Designing a nanobody against a nuclear transport factor 2 family protein

The target is a nuclear transport factor 2 family protein from Mycobacteriales, or possibly one domain of it.

Target sequence: MTTYTSPADAATFAADVEAITNESRVDDLLALFAADAVAEWIMDGAYDKHEGIDAIRAASIELVSVCSELGLHVRKTVQCADAENVVLTWTGGFGGAQNQFGTEIWTLRDGLVVRQQMYSYLDVRHSDSPLASVRLLGVAPKVIASLVKYRWRNGTLRK

Starting nanobody, numbered sequentially along the chain: EVQLVESGGGLVQAGGSLRLSCAASGSILSKSINRWYRQAPGKQRELVASITSSGRINYVDSVKGRFTISRDNAENTLYLQMNSLKPEDTAVYYCWDLGGSEDYRSYWGQGTQVTVSS

Folding the sequences together gives this model.
């Protein structure tokens, strides 16, 4: 079988996907997928689902074009793998930045990807950053309110 | 409109050879991912061989060493050279194209029958 017909070789797969990403090789990316594959993407909470290679191609050309224009560079690391699955994490960013993080789950059958799940965060900041705090308040004010309440209680109640 | 027309199928004895052709119109195959698929009676359609626009080639294990995928960019034609044919290779063979036209769709040919007798 080809390079991707043995999903047990997770390190080779991760290195190939990293290179495809960093070099904007959209044709090589699309060659990984089965004709009936599904790709699911969550980027900073925005969900998209692409069913079949035609939808994946349209979405991938757009994504790769944006990432190429902005100078995306990532490093991908295998977290775990089994006979059909490879789980990767990656870090990187645009233009030399190191503020992005993602997780990818690749499910393979018969040497082709049948499902790809990608979860990305495009601007990860330390939790004590003022911008991170303002952003979380804008997204989930109830969470911030609850967190402040319990931090105050812990300092007061000594539990 | 993209059209893919397969030819070259037929009846052949085990151990023989056939060359399948897929003539494309409306798609530039040198810019495409192209594949050959086959479907035996009562079975699901399966990948046989694949070639990318950059020329990277892949085969399913059952045909590796016996089948050769190639592309003639001047004639805009995809080929499958099938040697050392076995009865298990009996199927309808389909040409497939992605990315050679301005739309985002993949395209299938109509298929050509290959029958390998023992």
């Amino acid at each position: 079988m080809t390079t991707y017909t043995s999903p047990a070789d997770a390190a080779t797969f991760a290195a190939d996907v990293e290179a495809i990403t960093n070099e904007s090789r959209v044709d090589d990316l699309l060659a990984l997928f089965a004709a009936d594959a599904v790709a699911e993407w969550i980027m900073d909470g925005a969900y998209d689902k692409h069913e079949g290679i035609d939808a994946i191609r349209a979405a991938s050309i757009e994504l790769v074009s944006v990432c190429s224009e902005l100078g995306l560079h990532v490093r991908k690391t295998v977290q775990c793998a089994d006979a059909e699955n490879v789980v990767l994490t990656w870090t990187g960013g645009f233009g030399g930045a190191q503020n992005q993080f993602g997780t990818e789950i690749w499910t393979l059958r018969d040497g082709l990807v049948v499902r790809q799940q990608m979860y990305s965060y495009l601007d990860v900041r330390h939790s004590d950053s003022p911008l991170a705090s303002v952003r979380l308040l804008g997204v989930a004010p109830k969470v911030i309110a609850s967190l402040v309440k319990y931090r105050w209680r812990n300092g007061t109640l000594r539990k | 409109e993209v059209q893919l027309v397969e030819s070259g199928g037929g009846l052949v004895q085990a151990g023989g050879s056939l060359r399948l052709s897929c003539a494309a119109s409306g798609s530039i195959l040198s810019k495409s991912i192209n594949r050959w698929y086959r479907q035996a009676p009562g079975k699901q359609r399966e990948l046989v061989a694949s070639i990318t626009s950059s020329g990277r080639i892949n085969y399913v294990d059952s045909v590796k060493g016996r089948f050769t995928i190639s592309r003639d960019n001047a004639e805009n034609t995809l080929y499958l050279q099938m040697n050392s044919l076995k009865p298990e290779d009996t199927a309808v063979y389909y040409c497939w194209d992605l990315g050679g036209s301005e739309d985002y769709r993949s395209y299938w040919g109509q298929g050509t029958q290959v029958t390998v007798s023992s």

Every structure and outcome here is a computed prediction, and none has been confirmed by experiment.

1. Does Y59R+S106P give the nanobody better affinity than the starting design has? Prediction: no, poorer affinity. The mutations put a positive charge in CDR2 and a rigid proline in CDR3. Neither design settles into a reliable pose, so contacts cannot explain the loss. The starting design remains the current lead.

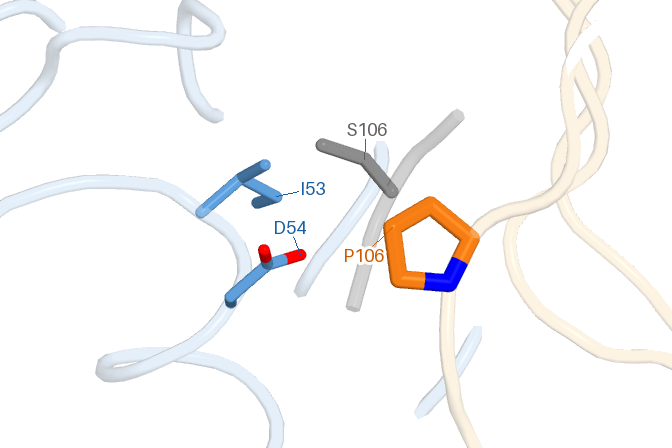
Binder mutation S106P with target I53 and D54; in the close-ups, old side chains are gray, new ones orange and target residues blue. These views use one predicted model apiece and draw its polar contacts as dashes; only those that persist from model to model count as bonds in the text.

2. Should we prioritize S53H+R56N+W96I when choosing which binders to make? Prediction: no, deprioritize it; binding falls. CDR2 gains a histidine ring and loses a positive charge, while CDR3 trades a large aromatic for a branched aliphatic side chain. The placement on the target stays uncertain, leaving the cause open.

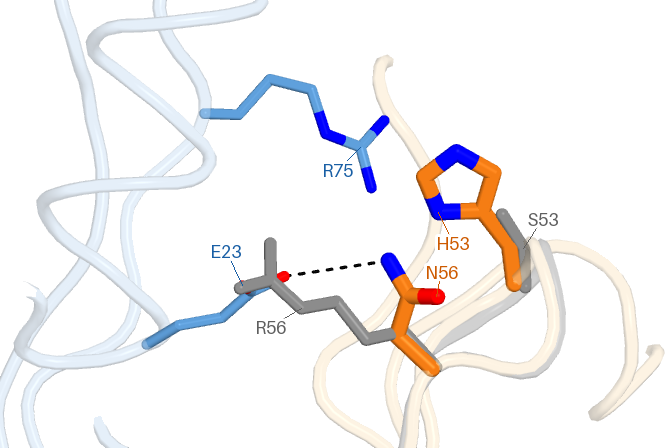
Binder mutations S53H+R56N with target E23 and R75, the old binder overlaid on the new pose.

3. What is the net effect on binding of S53P+R56Y+S106L? Prediction: a net loss. Two CDR2 positions and one in CDR3 become less polar, but the added greasy surface produces no dependable pose. We cannot tell which mutation matters.

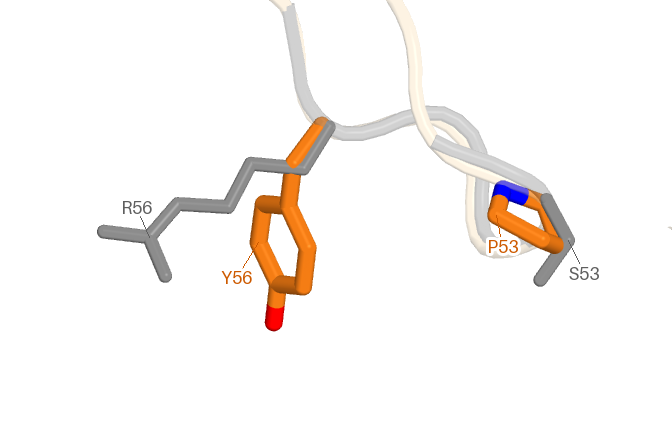
Binder mutations R56Y+S53P, the old binder overlaid on the new pose, with no target residue near enough to draw.

4. True or false: relative to the current lead, L98F+S106A would favor binding. Prediction: false; it would disfavor binding. In CDR3, leucine gives way to a bulkier ring and serine loses its hydroxyl. Again there are no trustworthy contacts to compare, and we keep the starting design.

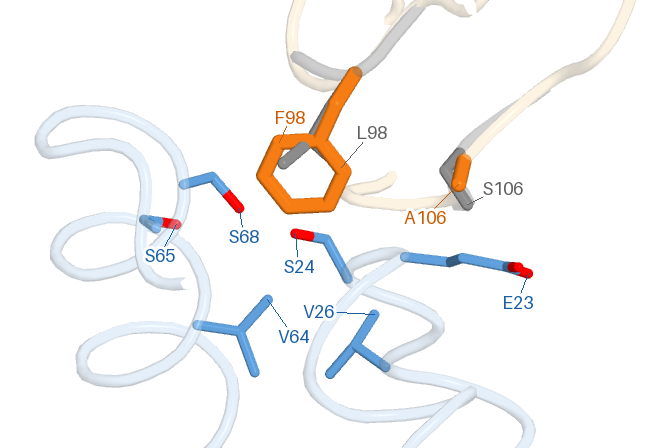
Binder mutations L98F+S106A with target E23, S24, V26, V64, S65 and S68, the old binder overlaid on the new pose.

5. Does W96F+Y104Q give better affinity than the current lead has? Prediction: yes, far better affinity. A well-defined pose appears where there was none. In CDR3, F96 rests against A35 in a target loop, and the backbone of Q104 hydrogen-bonds to R57 on a target helix. Trimming two large aromatics may let CDR3 fit this surface, though neither mutation can take the credit alone. This variant becomes the current lead.

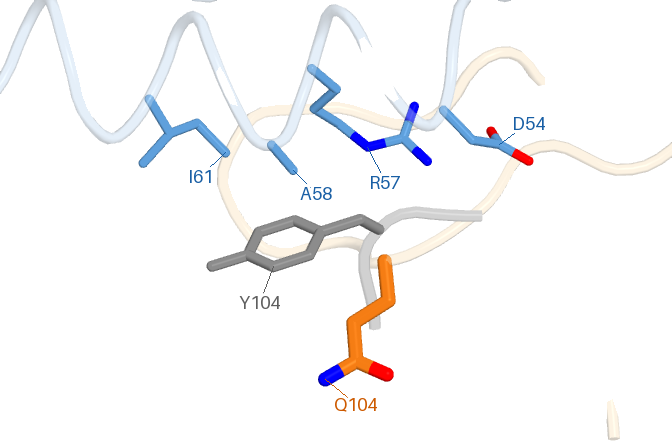
Binder mutation Y104Q with target D54, R57, A58 and I61.

6. Is R56W+D103M one to prioritize? Prediction: no; binding falls. In CDR2, R56 only grazes target D28, and tryptophan makes no lasting contact. In CDR3, M103 brushes target R57 just as D103 does. Both mutations remove a charge near an opposite one, which may cost some attraction. Yet a like-charge approach between binder E46 and target D110 also disappears, which ought to help, so the contacts explain this loss poorly.

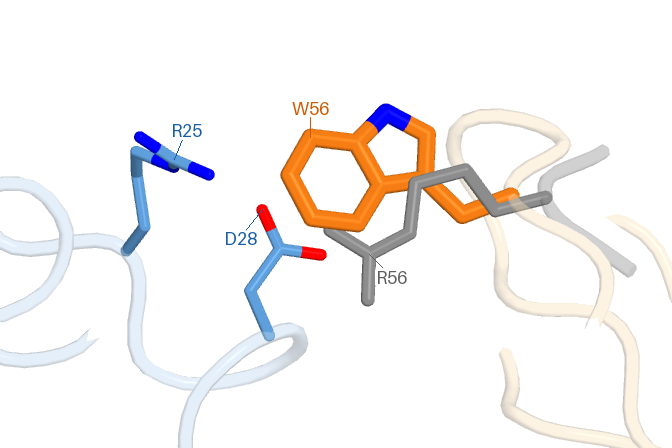
Binder mutation R56W with target R25 and D28.

7. What is the net effect on binding when the current lead takes on L98P+S101G? Prediction: a large net loss. The pose becomes unreliable. In the current lead's CDR3, L98 lies against target I53 and hydrogen-bonds through its backbone to target R57, while S101 touches target I61 and makes a backbone hydrogen bond to target D27. Proline restricts the backbone and glycine loosens it, so either could upset these anchors.

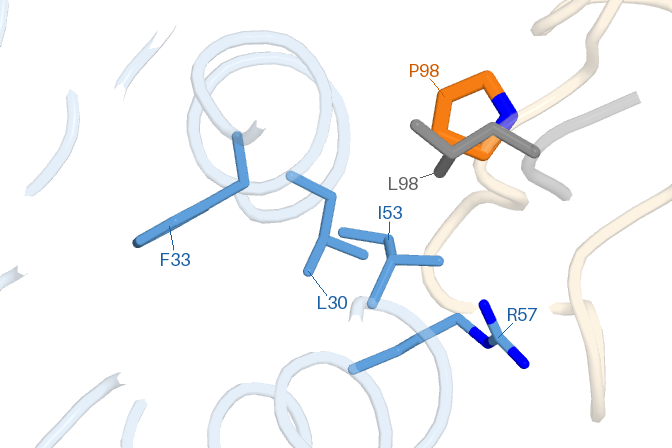
Binder mutation L98P with target L30, F33, I53 and R57.

8. True or false: R56K+G100N would favor binding over the current lead. Prediction: true. K56 keeps the positive charge in CDR2 but gives up the faint contact with target D28. In CDR3, G100 only skims target D27, L30 and R57, whereas N100 forms a backbone hydrogen bond to R57. Binder V60, S101 and W108 also gain packing against target D110, V26 and A35, respectively. Replacing a flexible glycine may steady the loop, but the two mutations are not tested apart. Both carry forward into the current lead.

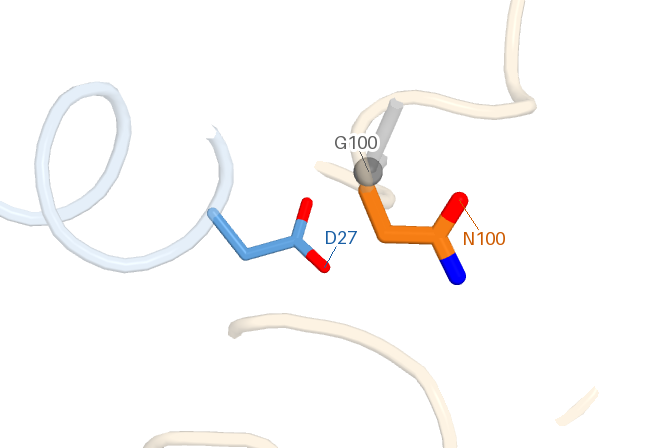
Binder mutation G100N with target D27.

9. Does Q104R+R105K improve on the affinity of the current lead? Prediction: no, far poorer affinity. Position 104 loses its backbone hydrogen bond to target R57 and keeps only a glancing contact. Next door in CDR3, R105 lightly touches target D54 and R57, while K105 packs against D54. Since the lost bond belongs to the backbone, the trouble may lie in how the loop sits in this variant.

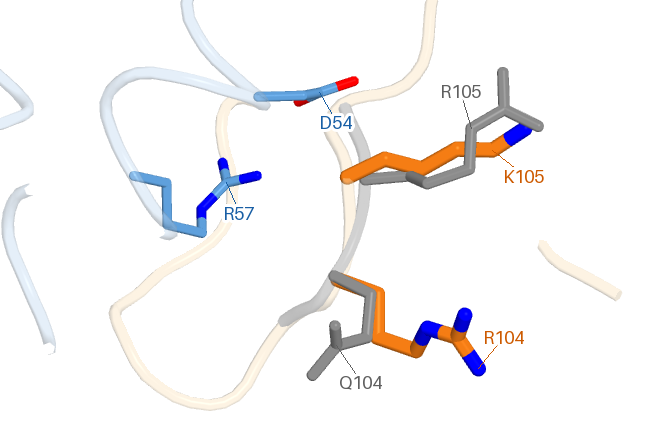
Binder mutations Q104R+R105K with target D54 and R57.

10. Should N58R+R105K move up our list of binders to make? Prediction: no particular reason; binding is about unchanged. In CDR2, N58 just reaches target M1 and T2, while the longer arginine lies against M1 and hydrogen-bonds to the backbone of target G111. K105 has the same faint contacts with target D54 and R57 as R105. The new contacts either add little or are offset, and the current lead stands.

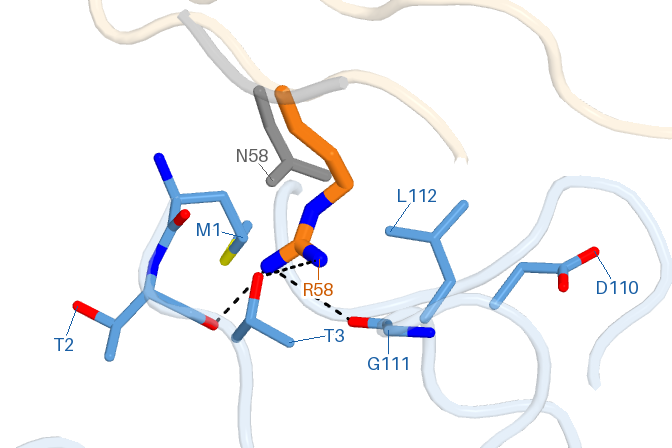
Binder mutation N58R with target M1, T2, T3, D110, G111 and L112.

11. What net effect does L98D+S106K have on binding? Prediction: a large net loss. No reliable pose remains. Aspartate puts a charge where binder L98 meets the nonpolar target I53. Binder S106 hydrogen-bonds to target D54 through both its backbone and its hydroxyl, and a long lysine may be unable to match that geometry despite its complementary charge. Either mutation could be responsible.

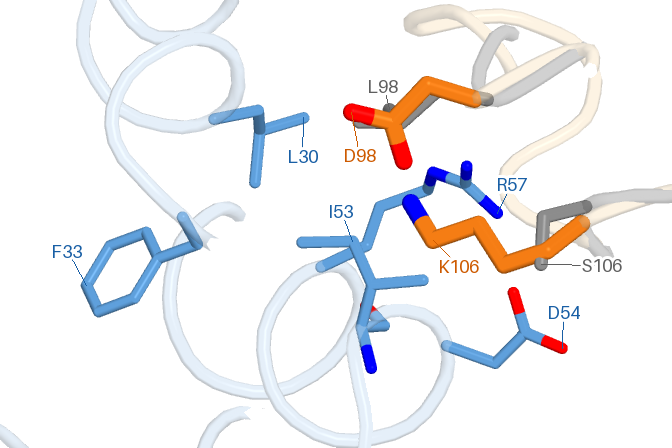
Binder mutations L98D+S106K with target L30, F33, I53, D54 and R57, the variant overlaid on the earlier design's pose.

12. True or false: L98A+Q104R would favor binding relative to the current lead. Prediction: false; it would strongly disfavor binding. Both original residues make backbone hydrogen bonds to target R57, and the pose is now uncertain. Alanine is probably too short to replace leucine against target I53. Variant 9 keeps a pose with Q104R, which casts suspicion on L98A, although that variant also carries R105K.

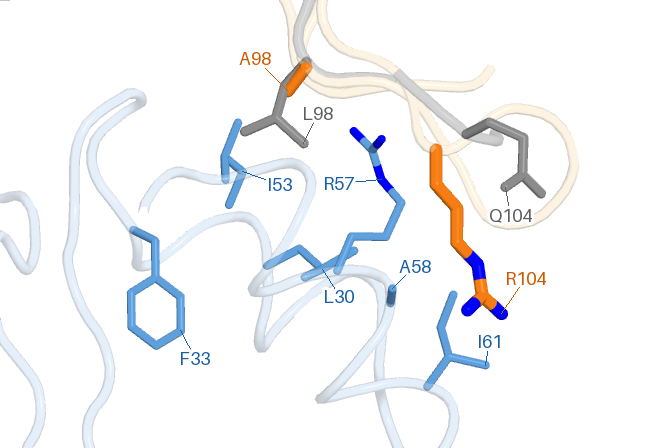
Binder mutations L98A+Q104R with target L30, F33, I53, R57, A58 and I61, the variant overlaid on the earlier design's pose.

13. Does F96W+Q104L give better affinity than the current lead has? Prediction: no, much poorer affinity. W96 reaches target I53 as well as A35, and L104 trades the backbone bond to target R57 for packing against target A58. Binder L98 adds contacts with target L30 and R57, and binder Y37 bonds to the backbone of target A35. However, binder S101 loses its packing against target V26 and both hydrogen bonds to target D27. The loop seems to shift, and the extra packing apparently cannot pay for the lost polar anchors.

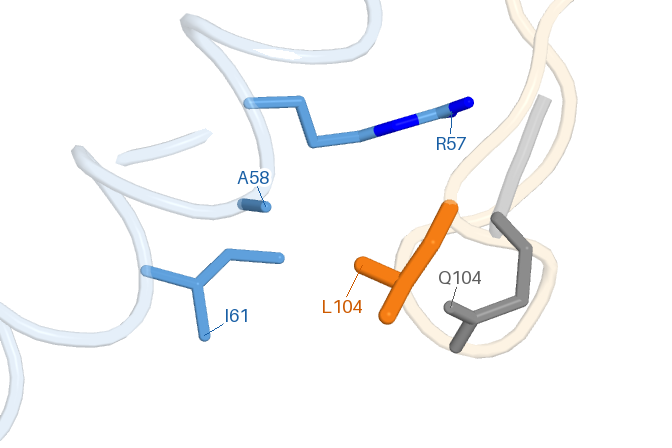
Binder mutation Q104L with target R57, A58 and I61.

14. Should we give priority to N58Q+F96V? Prediction: no; binding falls sharply. Q58 turns a light touch on target M1 into closer packing, but V96 loses the contact that phenylalanine makes with target A35. Binder N100 also loses its backbone bond to target R57, and binder S101 its side-chain bond to target D27. Valine may be too small to support CDR3 here, though its effect is not separated from that of N58Q.

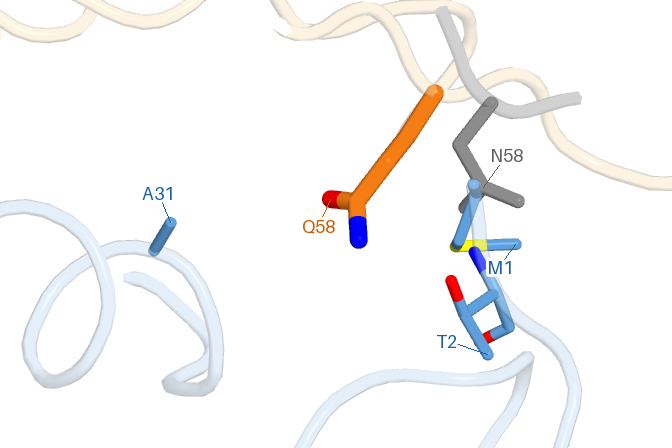
Binder mutation N58Q with target M1, T2 and A31.

15. What is the net effect on binding of N34V+Q104R+R105K? Prediction: a net gain. R104 keeps the backbone hydrogen bond to target R57, and K105 adds another where R105 makes only passing contact. Position 34, in CDR1, has no lasting target contact as either asparagine or valine. Yet N34V is all that separates this variant from variant 9, so in this setting it turns a large predicted loss into a gain. This position usually faces the nanobody's core, where valine might pack better and help seat CDR3 indirectly. All three mutations are kept.

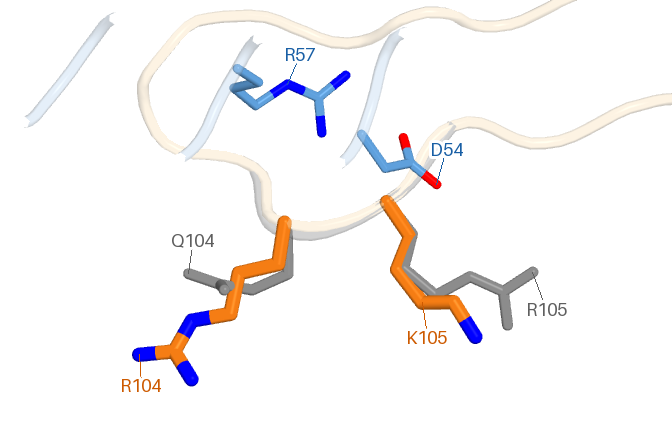
Binder mutations Q104R+R105K with target D54 and R57.

Variant 15 is the best design overall, with a confidently modelled interface and far better predicted binding than the start. Relative to the start, it carries N34V+R56K+W96F+G100N+Y104R+R105K.

Final sequence: EVQLVESGGGLVQAGGSLRLSCAASGSILSKSIVRWYRQAPGKQRELVASITSSGKINYVDSVKGRFTISRDNAENTLYLQMNSLKPEDTAVYYCFDLGNSEDRKSYWGQGTQVTVSS

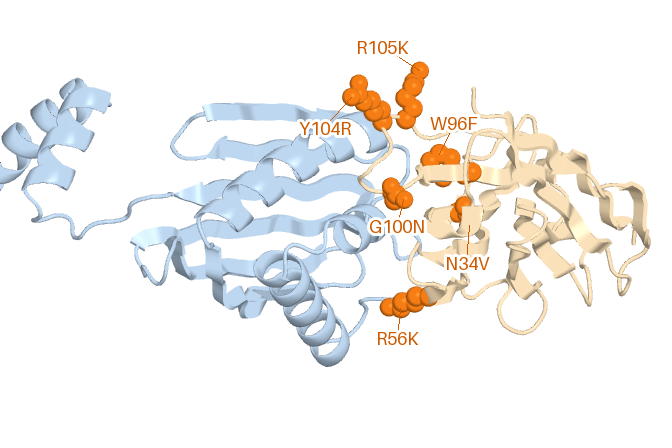
The whole final complex, with the target pale blue, the binder pale orange and side chains that differ from the start as orange spheres.

So what does this target want? The predictions favor a CDR3 that offers its backbone to target R57, here through binder positions 98, 103, 104 and 105. Small polar side chains suit the neighboring acids, with binder S101 bonding to target D27 and binder S106 to target D54. Nonpolar packing favors leucine at binder position 98 against target I53, and phenylalanine at 96, which joins binder W108 against target A35.

Outside CDR3, binder I33 covers target L30 and A31, and binder R35 bonds to the backbone of target A31 and F33. Binder L47 packs against target M1 and L112, with binder N58 also meeting M1. Binder E46 remains close to target D110, an unresolved pairing of like charges.

The predictions argue against replacing binder L98 or S106, using tryptophan or valine at 96, or disturbing the bonds from binder S101, although every such variant carries more than one mutation. They favor R104 with K105 only when V34 accompanies them, and extra contacts count for little in these models when the CDR3 hydrogen bonds are lost.